Mutations in a minibinder against a response regulatory domain

The target was a response regulatory domain-containing protein from Alphaproteobacteria.

Target sequence: MLHRDRVLIVDDEFIIAQTLCVYVEDLGLTVCGTAASADEAVALAVDQRPFIVLMDMRLQGDRDGVDASQEIHERVGSKVVFITGSREPATLARIEGDHPSAVLFKPISEGQLVAVIRRLLEEDPGA

Starting binder sequence: RRFKYSDVIEFIEDRFEDVSDGGDVDEEKLEEMRDYADEIKEILRELEDEDDDDDDERRKRLQDLQKKWRKFLRLYRRFKRQLRRRRRRRQ

Backbone model:
Amino acid sequence: MLHRDRVLIVDDEFIIAQTLCVYVEDLGLTVCGTAASADEAVALAVDQRPFIVLMDMRLQGDRDGVDASQEIHERVGSKVVFITGSREPATLARIEGDHPSAVLFKPISEGQLVAVIRRLLEEDPGA
Amino acid sequence: RRFKYSDVIEFIEDRFEDVSDGGDVDEEKLEEMRDYADEIKEILRELEDEDDDDDDERRKRLQDLQKKWRKFLRLYRRFKRQLRRRRRRRQ
């Protein structure tokens, strides 16, 4: 049902989204889309059914990354990894309430992202 | 502060290091990649300079940044494909 080789990237900062694309592609995975808003993220997740979603907290529009992630959990079931620049307690509590597969803090290293993605693929071997 | 100038610079330099580890590279294309990297760095400095910080000028700089970034990454991906081909032929 989910495509293990597909990663959706959700970040409204073009440079960050492109950096993540490179990291994902260098792992041999496919970026199935990039989204800058919660609505776009949900639409792509439903259509492309990615195994992993890399999710920024702040997005364009009225809805944030947790709003998008909650809908993706319900409708698709992708593994959501938050990538956030905020250490504010209220923001972290909101993210943790979504029960994401991981939370990474900006600036992220290639090694941190690779380790998380490999762990998620190992934990759910798909067979 | 959605991104730091130093993080983008580090990403760029890591990409040059990655390409250079592959050995025999097209020097003309590598110089083109470096030219785009230099232009990107200049735009990032302008974006961090708050003296010219109006919405229309910032939008223009971000658009120019996106164009240069796409060209830089296209060259990087080209090198990576060539390196994968060379490693496969050597085996």

Binding was never measured, and all structures and effects described here are computational predictions.

The first mutant, Q66E/W69F, was predicted to bind the target much better than the starting design. Binder residue 66 still lay against target F14, and the smaller ring at 69 still covered target F14, I15 and Q18. Elsewhere, binder R15 gained a salt bridge to target D26, and binder Y76 reached target V22. Phenylalanine may have let the helices seat better, although neither mutation was tested alone. This mutant became the baseline.

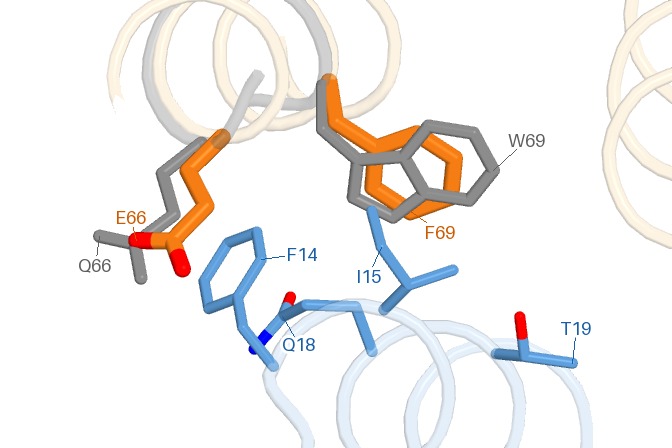
W69F and Q66E beside target F14, I15, Q18 and T19, with old side chains in gray, new ones in orange and target residues in blue. Throughout, dashed lines are the polar contacts of just the one model drawn; only those that persist from model to model count as bonds in the text.

F3Y/R15K/R78E probably left the binder binding about as tightly, according to the prediction. Binder residue 3 moved from target E13, I15 and I16 to G85, K106 and P107. Lysine at 15 preserved the salt bridges to target D26 and E110 and added packing against V22 and Y23, while residue 78 made no lasting contact in either form. Gains and losses may have cancelled, and the baseline was retained.

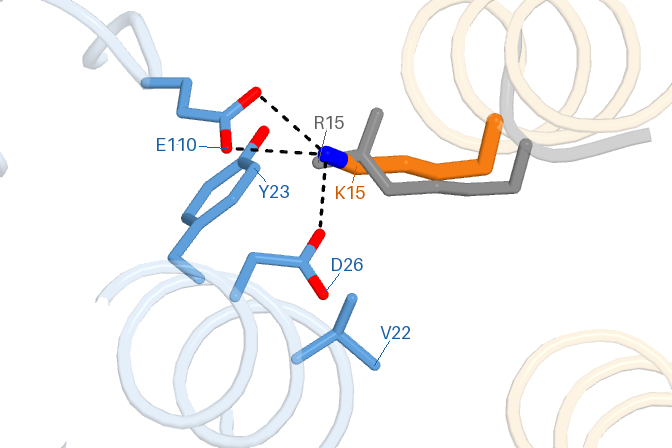
R15K with target V22, Y23, D26 and E110.

Under F3L/F69D/R77L, the predicted affinity fell sharply. The binder docked differently: residue 3 left its usual site for target F14, residue 69 lost target I15, and residue 77 exchanged its salt bridge to target E25 for packing on V22 and Y23. Placing a carboxylate against a largely nonpolar patch was a plausible cost. The mutant was discarded.

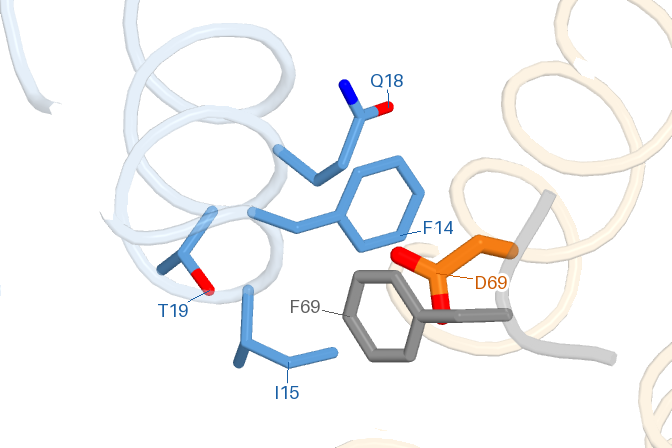
F69D with target F14, I15, Q18 and T19.

The F3Y/G23P variant was expected to bind worse and was not kept. Binder Y3 gave up target E13, I15 and I16 and only grazed G85, K106 and P107. Binder loop residue 23 had no persistent contact before or after, though proline could have constrained the backbone. New bonds from binder K4 and Y5 to target E13 apparently did not compensate.

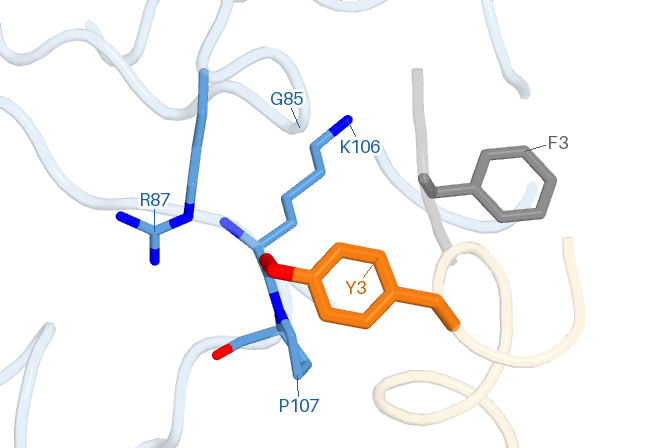
F3Y near target G85, R87, K106 and P107, with the old binder superimposed on the new pose.

R15K/R70D/L73Y left the binder binding much less tightly in the model, and the baseline stood. Binder K15 kept both salt bridges, but D70 lost target F14, and Y73 lost target Q18 while hydrogen bonding to E25. The binder shifted, and its F3 came away from the target. The short acid at 70 or the bulkier ring at 73 may have disturbed the seating of helix 3.

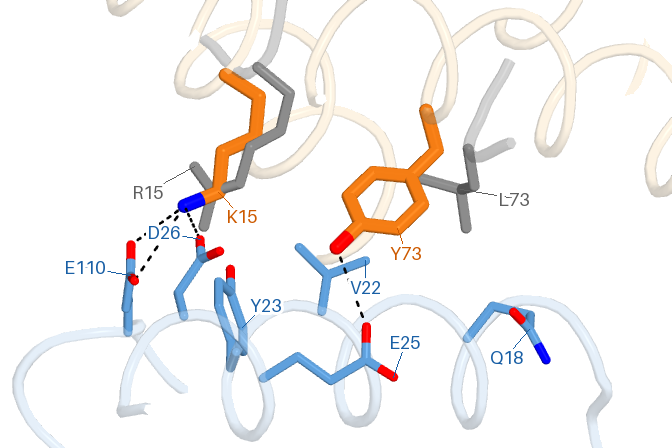
R15K and L73Y with target Q18, V22, Y23, E25, D26 and E110.

Under R2N/F11V/Y76N, the computed affinity dropped steeply. Binder R2 had formed salt bridges with target D11, D12 and D56, none of which asparagine retained. Binder V11 no longer reached target T19, and N76 merely brushed target D26, where tyrosine had hydrogen bonded while also packing on V22. Each mutation shortened an interface side chain, so all three could have contributed. This mutant was also set aside.

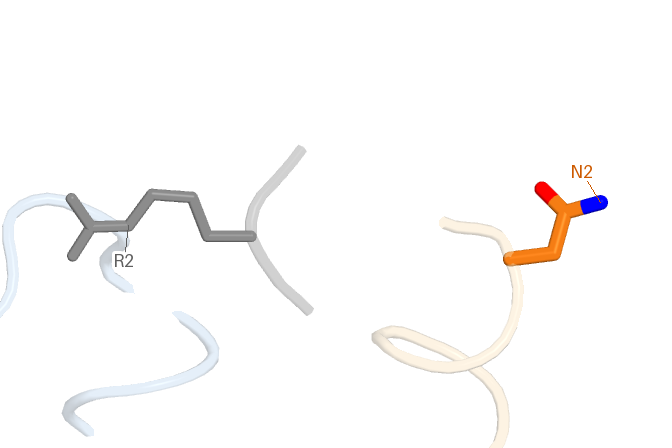
R2N, with the old binder overlaid on the new pose and no target residue near enough to draw.

The R15I/F69W variant was predicted to bind far worse and was dropped. No reliable binding arrangement emerged, so new contacts could not be assigned. Isoleucine could not have supplied the salt bridges from binder R15 to target D26 and E110, and tryptophan restored the larger ring beside target F14, I15 and Q18.

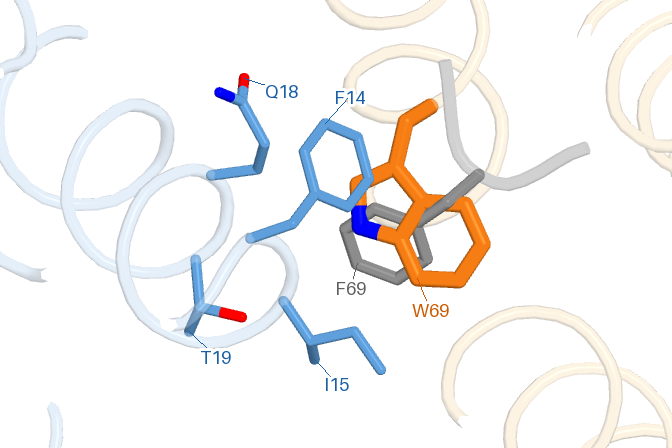
F69W with target F14, I15, Q18 and T19.

F3E/R15L/E66Q probably left the binder binding less tightly, as modelled. The binder adopted another orientation, in which E3 and L15 made no stable contact and Q66 lay against target F14 and Q18. A charge had replaced a ring that packed on isoleucines, and a hydrocarbon had replaced a charge that paired with acids. Both mismatches were plausible causes, and the baseline was unchanged.

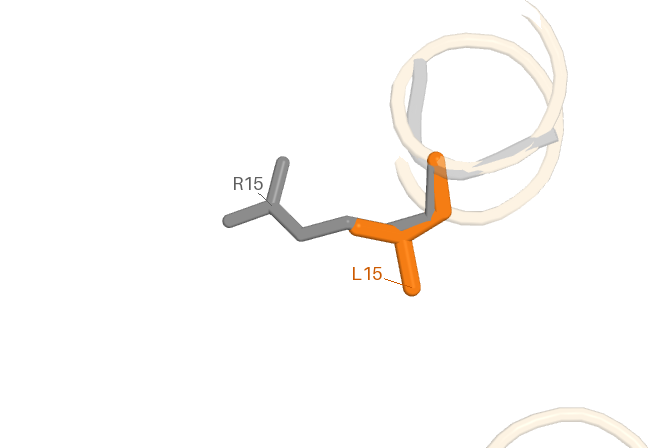
R15L, with the old binder superimposed on the new pose and no target residue within drawing range.

Under R2E/R15P/F69H, the predicted affinity moved downward. Binder residues 2 and 15 lost all their salt bridges, and H69 retained only target I15 as the binder shifted. Glutamate was presumably unsuited to the target aspartates that R2 had engaged, and proline may also have distorted helix 1. None of these mutations was carried forward.

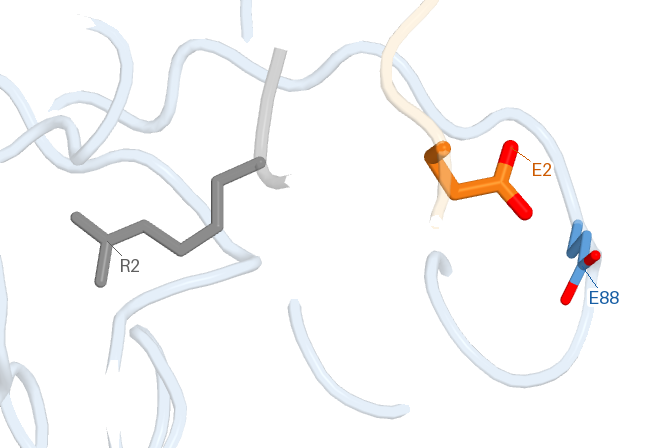
R2E near target E88, with the old binder overlaid on the new pose.

The R2D/F69S/L73Y variant was computed to bind much worse and was rejected. Binder D2 held no contact, and the small S69 only skimmed target F14 and I15. Binder Y73 kept target Q18 and V22 and added a hydrogen bond to T19, but the binder shifted and its F3 disengaged. One hydrogen bond seemed a poor exchange for the lost ion pairs and aromatic packing.

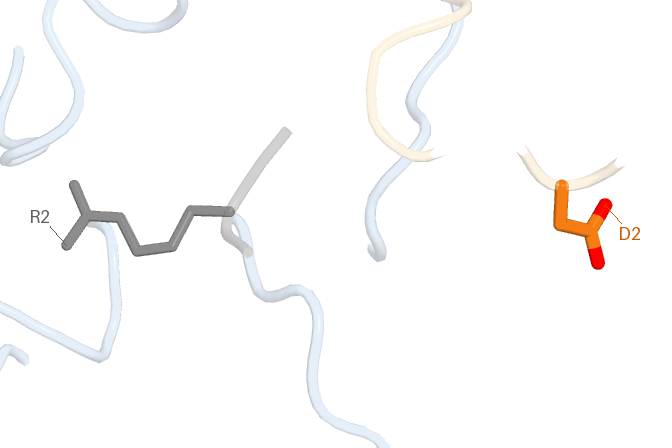
R2D, with the old binder laid over the new pose and no target residue close enough to show.

R15K/L65F/R77Q was predicted to leave the binder binding less tightly. In a different docking arrangement, binder K15 had no steady partner, residue 65 moved from target I15 to F14, and residue 77 traded its salt bridge with target E25 for contact with Y23. Because K15 had kept its salt bridges in earlier mutants, the added bulk at 65 or the lost charge at 77 was the likelier cause. The baseline was retained.

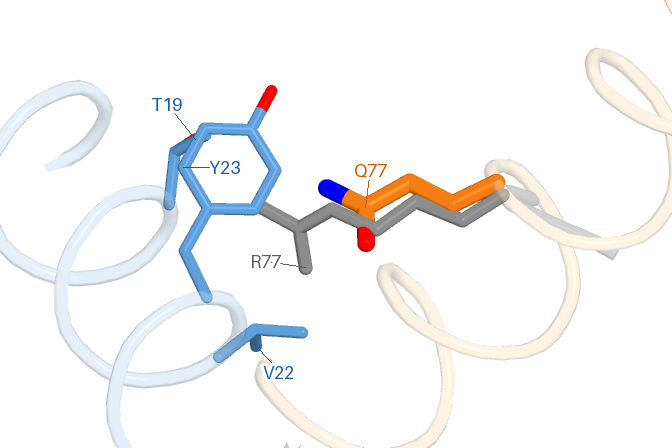
R77Q near target T19, V22 and Y23, with the old binder superimposed on the new pose.

Under R15K/D18K/R70Q, the predicted affinity moved upward. Binder K15 bridged target D26 and E110 and also packed on V22 and Y23. Binder K18 formed a salt bridge to target E110, where aspartate had made no steady contact, and residue 70 stayed against target F14. Binder K80 gained a salt bridge to target D26, although binder F69 lost F14 and binder D14 now sat near the like-charged E110. Reversing the charge at 18 plausibly suited this acidic region, but its effect was not isolated. This mutant became the baseline.

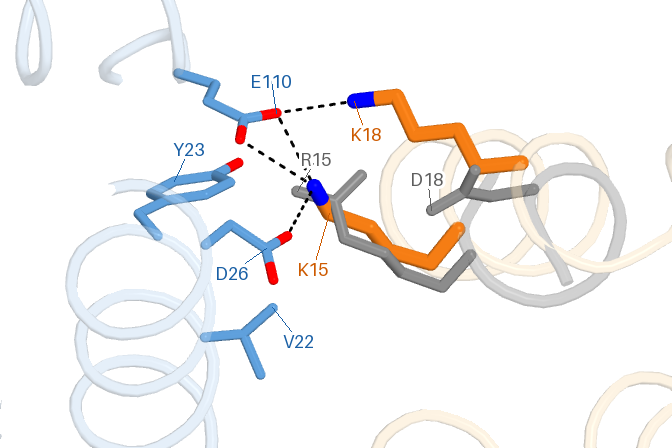
R15K and D18K with target V22, Y23, D26 and E110.

The F3Y/E66R/F69W variant was expected to bind worse than the new baseline and was discarded. Binder Y3 had no lasting contact, while R66 remained on target F14. Binder W69 hydrogen bonded to target Q18 but lost T19, and the binder shifted. The losses at 3 and 69 suggested that phenylalanine fitted both sites better.

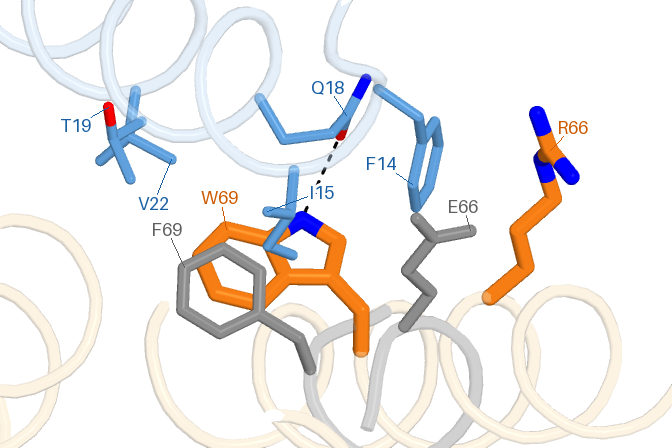
F69W and E66R with target F14, I15, Q18, T19 and V22.

F11M/K15R/E66M probably left the binder binding less tightly, by prediction. All three binder positions kept their target partners: T19, V22 and Y23 for residue 11; V22, Y23, D26 and E110 for residue 15; and F14 for residue 66. These contacts therefore did not explain the decline, although the binder shifted and its F3 lost target I15 and I16. The baseline stood.

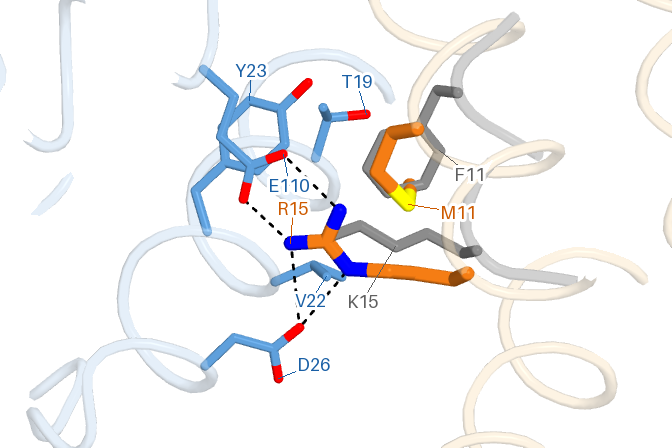
K15R and F11M with target T19, V22, Y23, D26 and E110.

Under F3Y/L73V, the modelled affinity decreased. Binder Y3 again failed to hold the site on target E13, I15 and I16, and V73 scarcely reached target Q18 and V22. Valine was probably too short to fill the space that leucine had occupied. Neither mutation was kept.

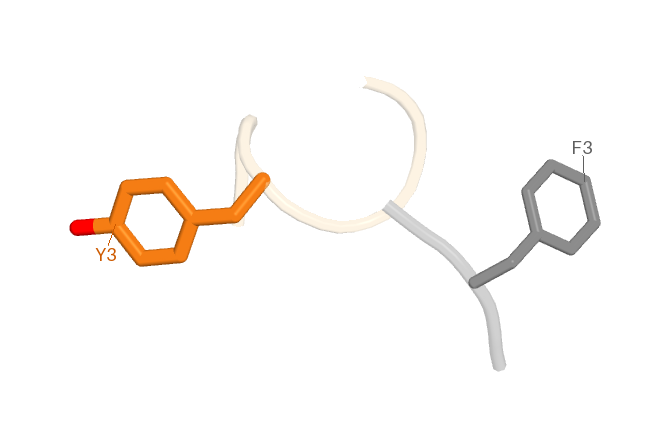
F3Y, with the old binder overlaid on the new pose and no target residue near enough to show.

The D14K/L65Y/E66L variant was predicted to bind far worse and was not adopted. Lysine at binder position 14 might have relieved repulsion from target E110, but the complex could not be modelled with confidence. Changes to binder residues 65 and 66, which had rested on target I15 and F14 respectively, may have disrupted packing, though no contacts were available to show this.

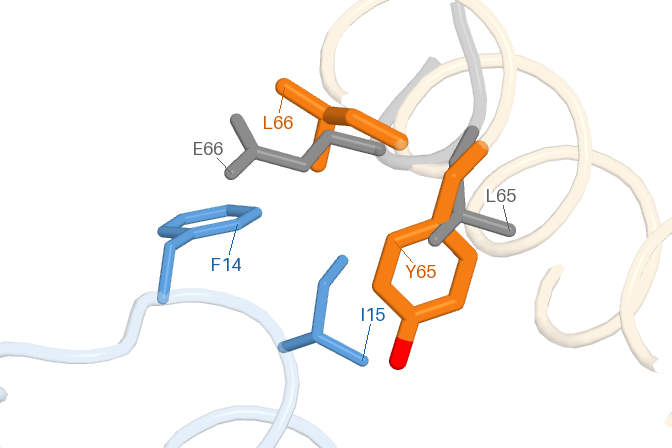
E66L and L65Y with target F14 and I15.

The best design overall carried R15K, D18K, Q66E, W69F and R70Q. It had a confidently modelled interface and was predicted to bind much better than the starting design.

Final binder sequence: RRFKYSDVIEFIEDKFEKVSDGGDVDEEKLEEMRDYADEIKEILRELEDEDDDDDDERRKRLQDLEKKFQKFLRLYRRFKRQLRRRRRRRQ

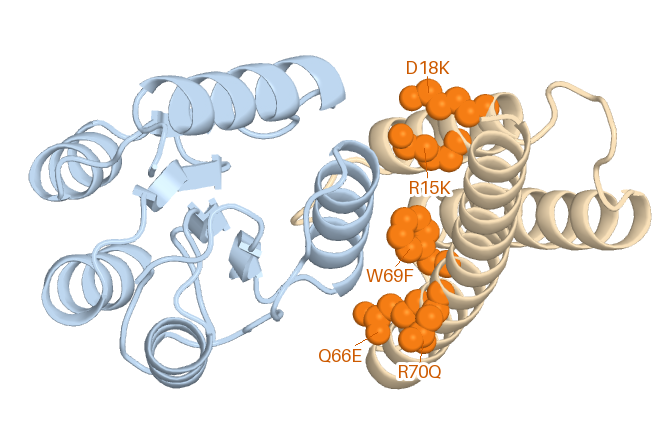
The final complex, with the target in pale blue, the binder in pale orange and side chains that differ from the start as orange spheres.

The predictions favored nonpolar packing along the target helix running from F14 to Y23. On the binder, this came from phenylalanine at 3 (on target I15 and I16), 11 (on T19, V22 and Y23) and 69 (on I15, Q18 and T19), and from leucine at 65 (on I15) and 73 (on Q18 and V22). Binder E66 and Q70 lay against target F14, and binder Y76 combined packing on target V22 with a hydrogen bond to D26.

Around this core, the predictions favored positive binder side chains facing target acids: R2 at D12 and D56, K15 at D26 and E110, K18 at E110, R77 at E25 and K80 at D26. They disfavored mutants that removed the positive charge at binder positions 2, 15 or 77, replaced phenylalanine at 11 or 69, or changed the size of leucine at 65 or 73. No replacement of binder F3 appeared in an improved mutant. Because every mutant combined several mutations, these preferences were inferences rather than isolated effects.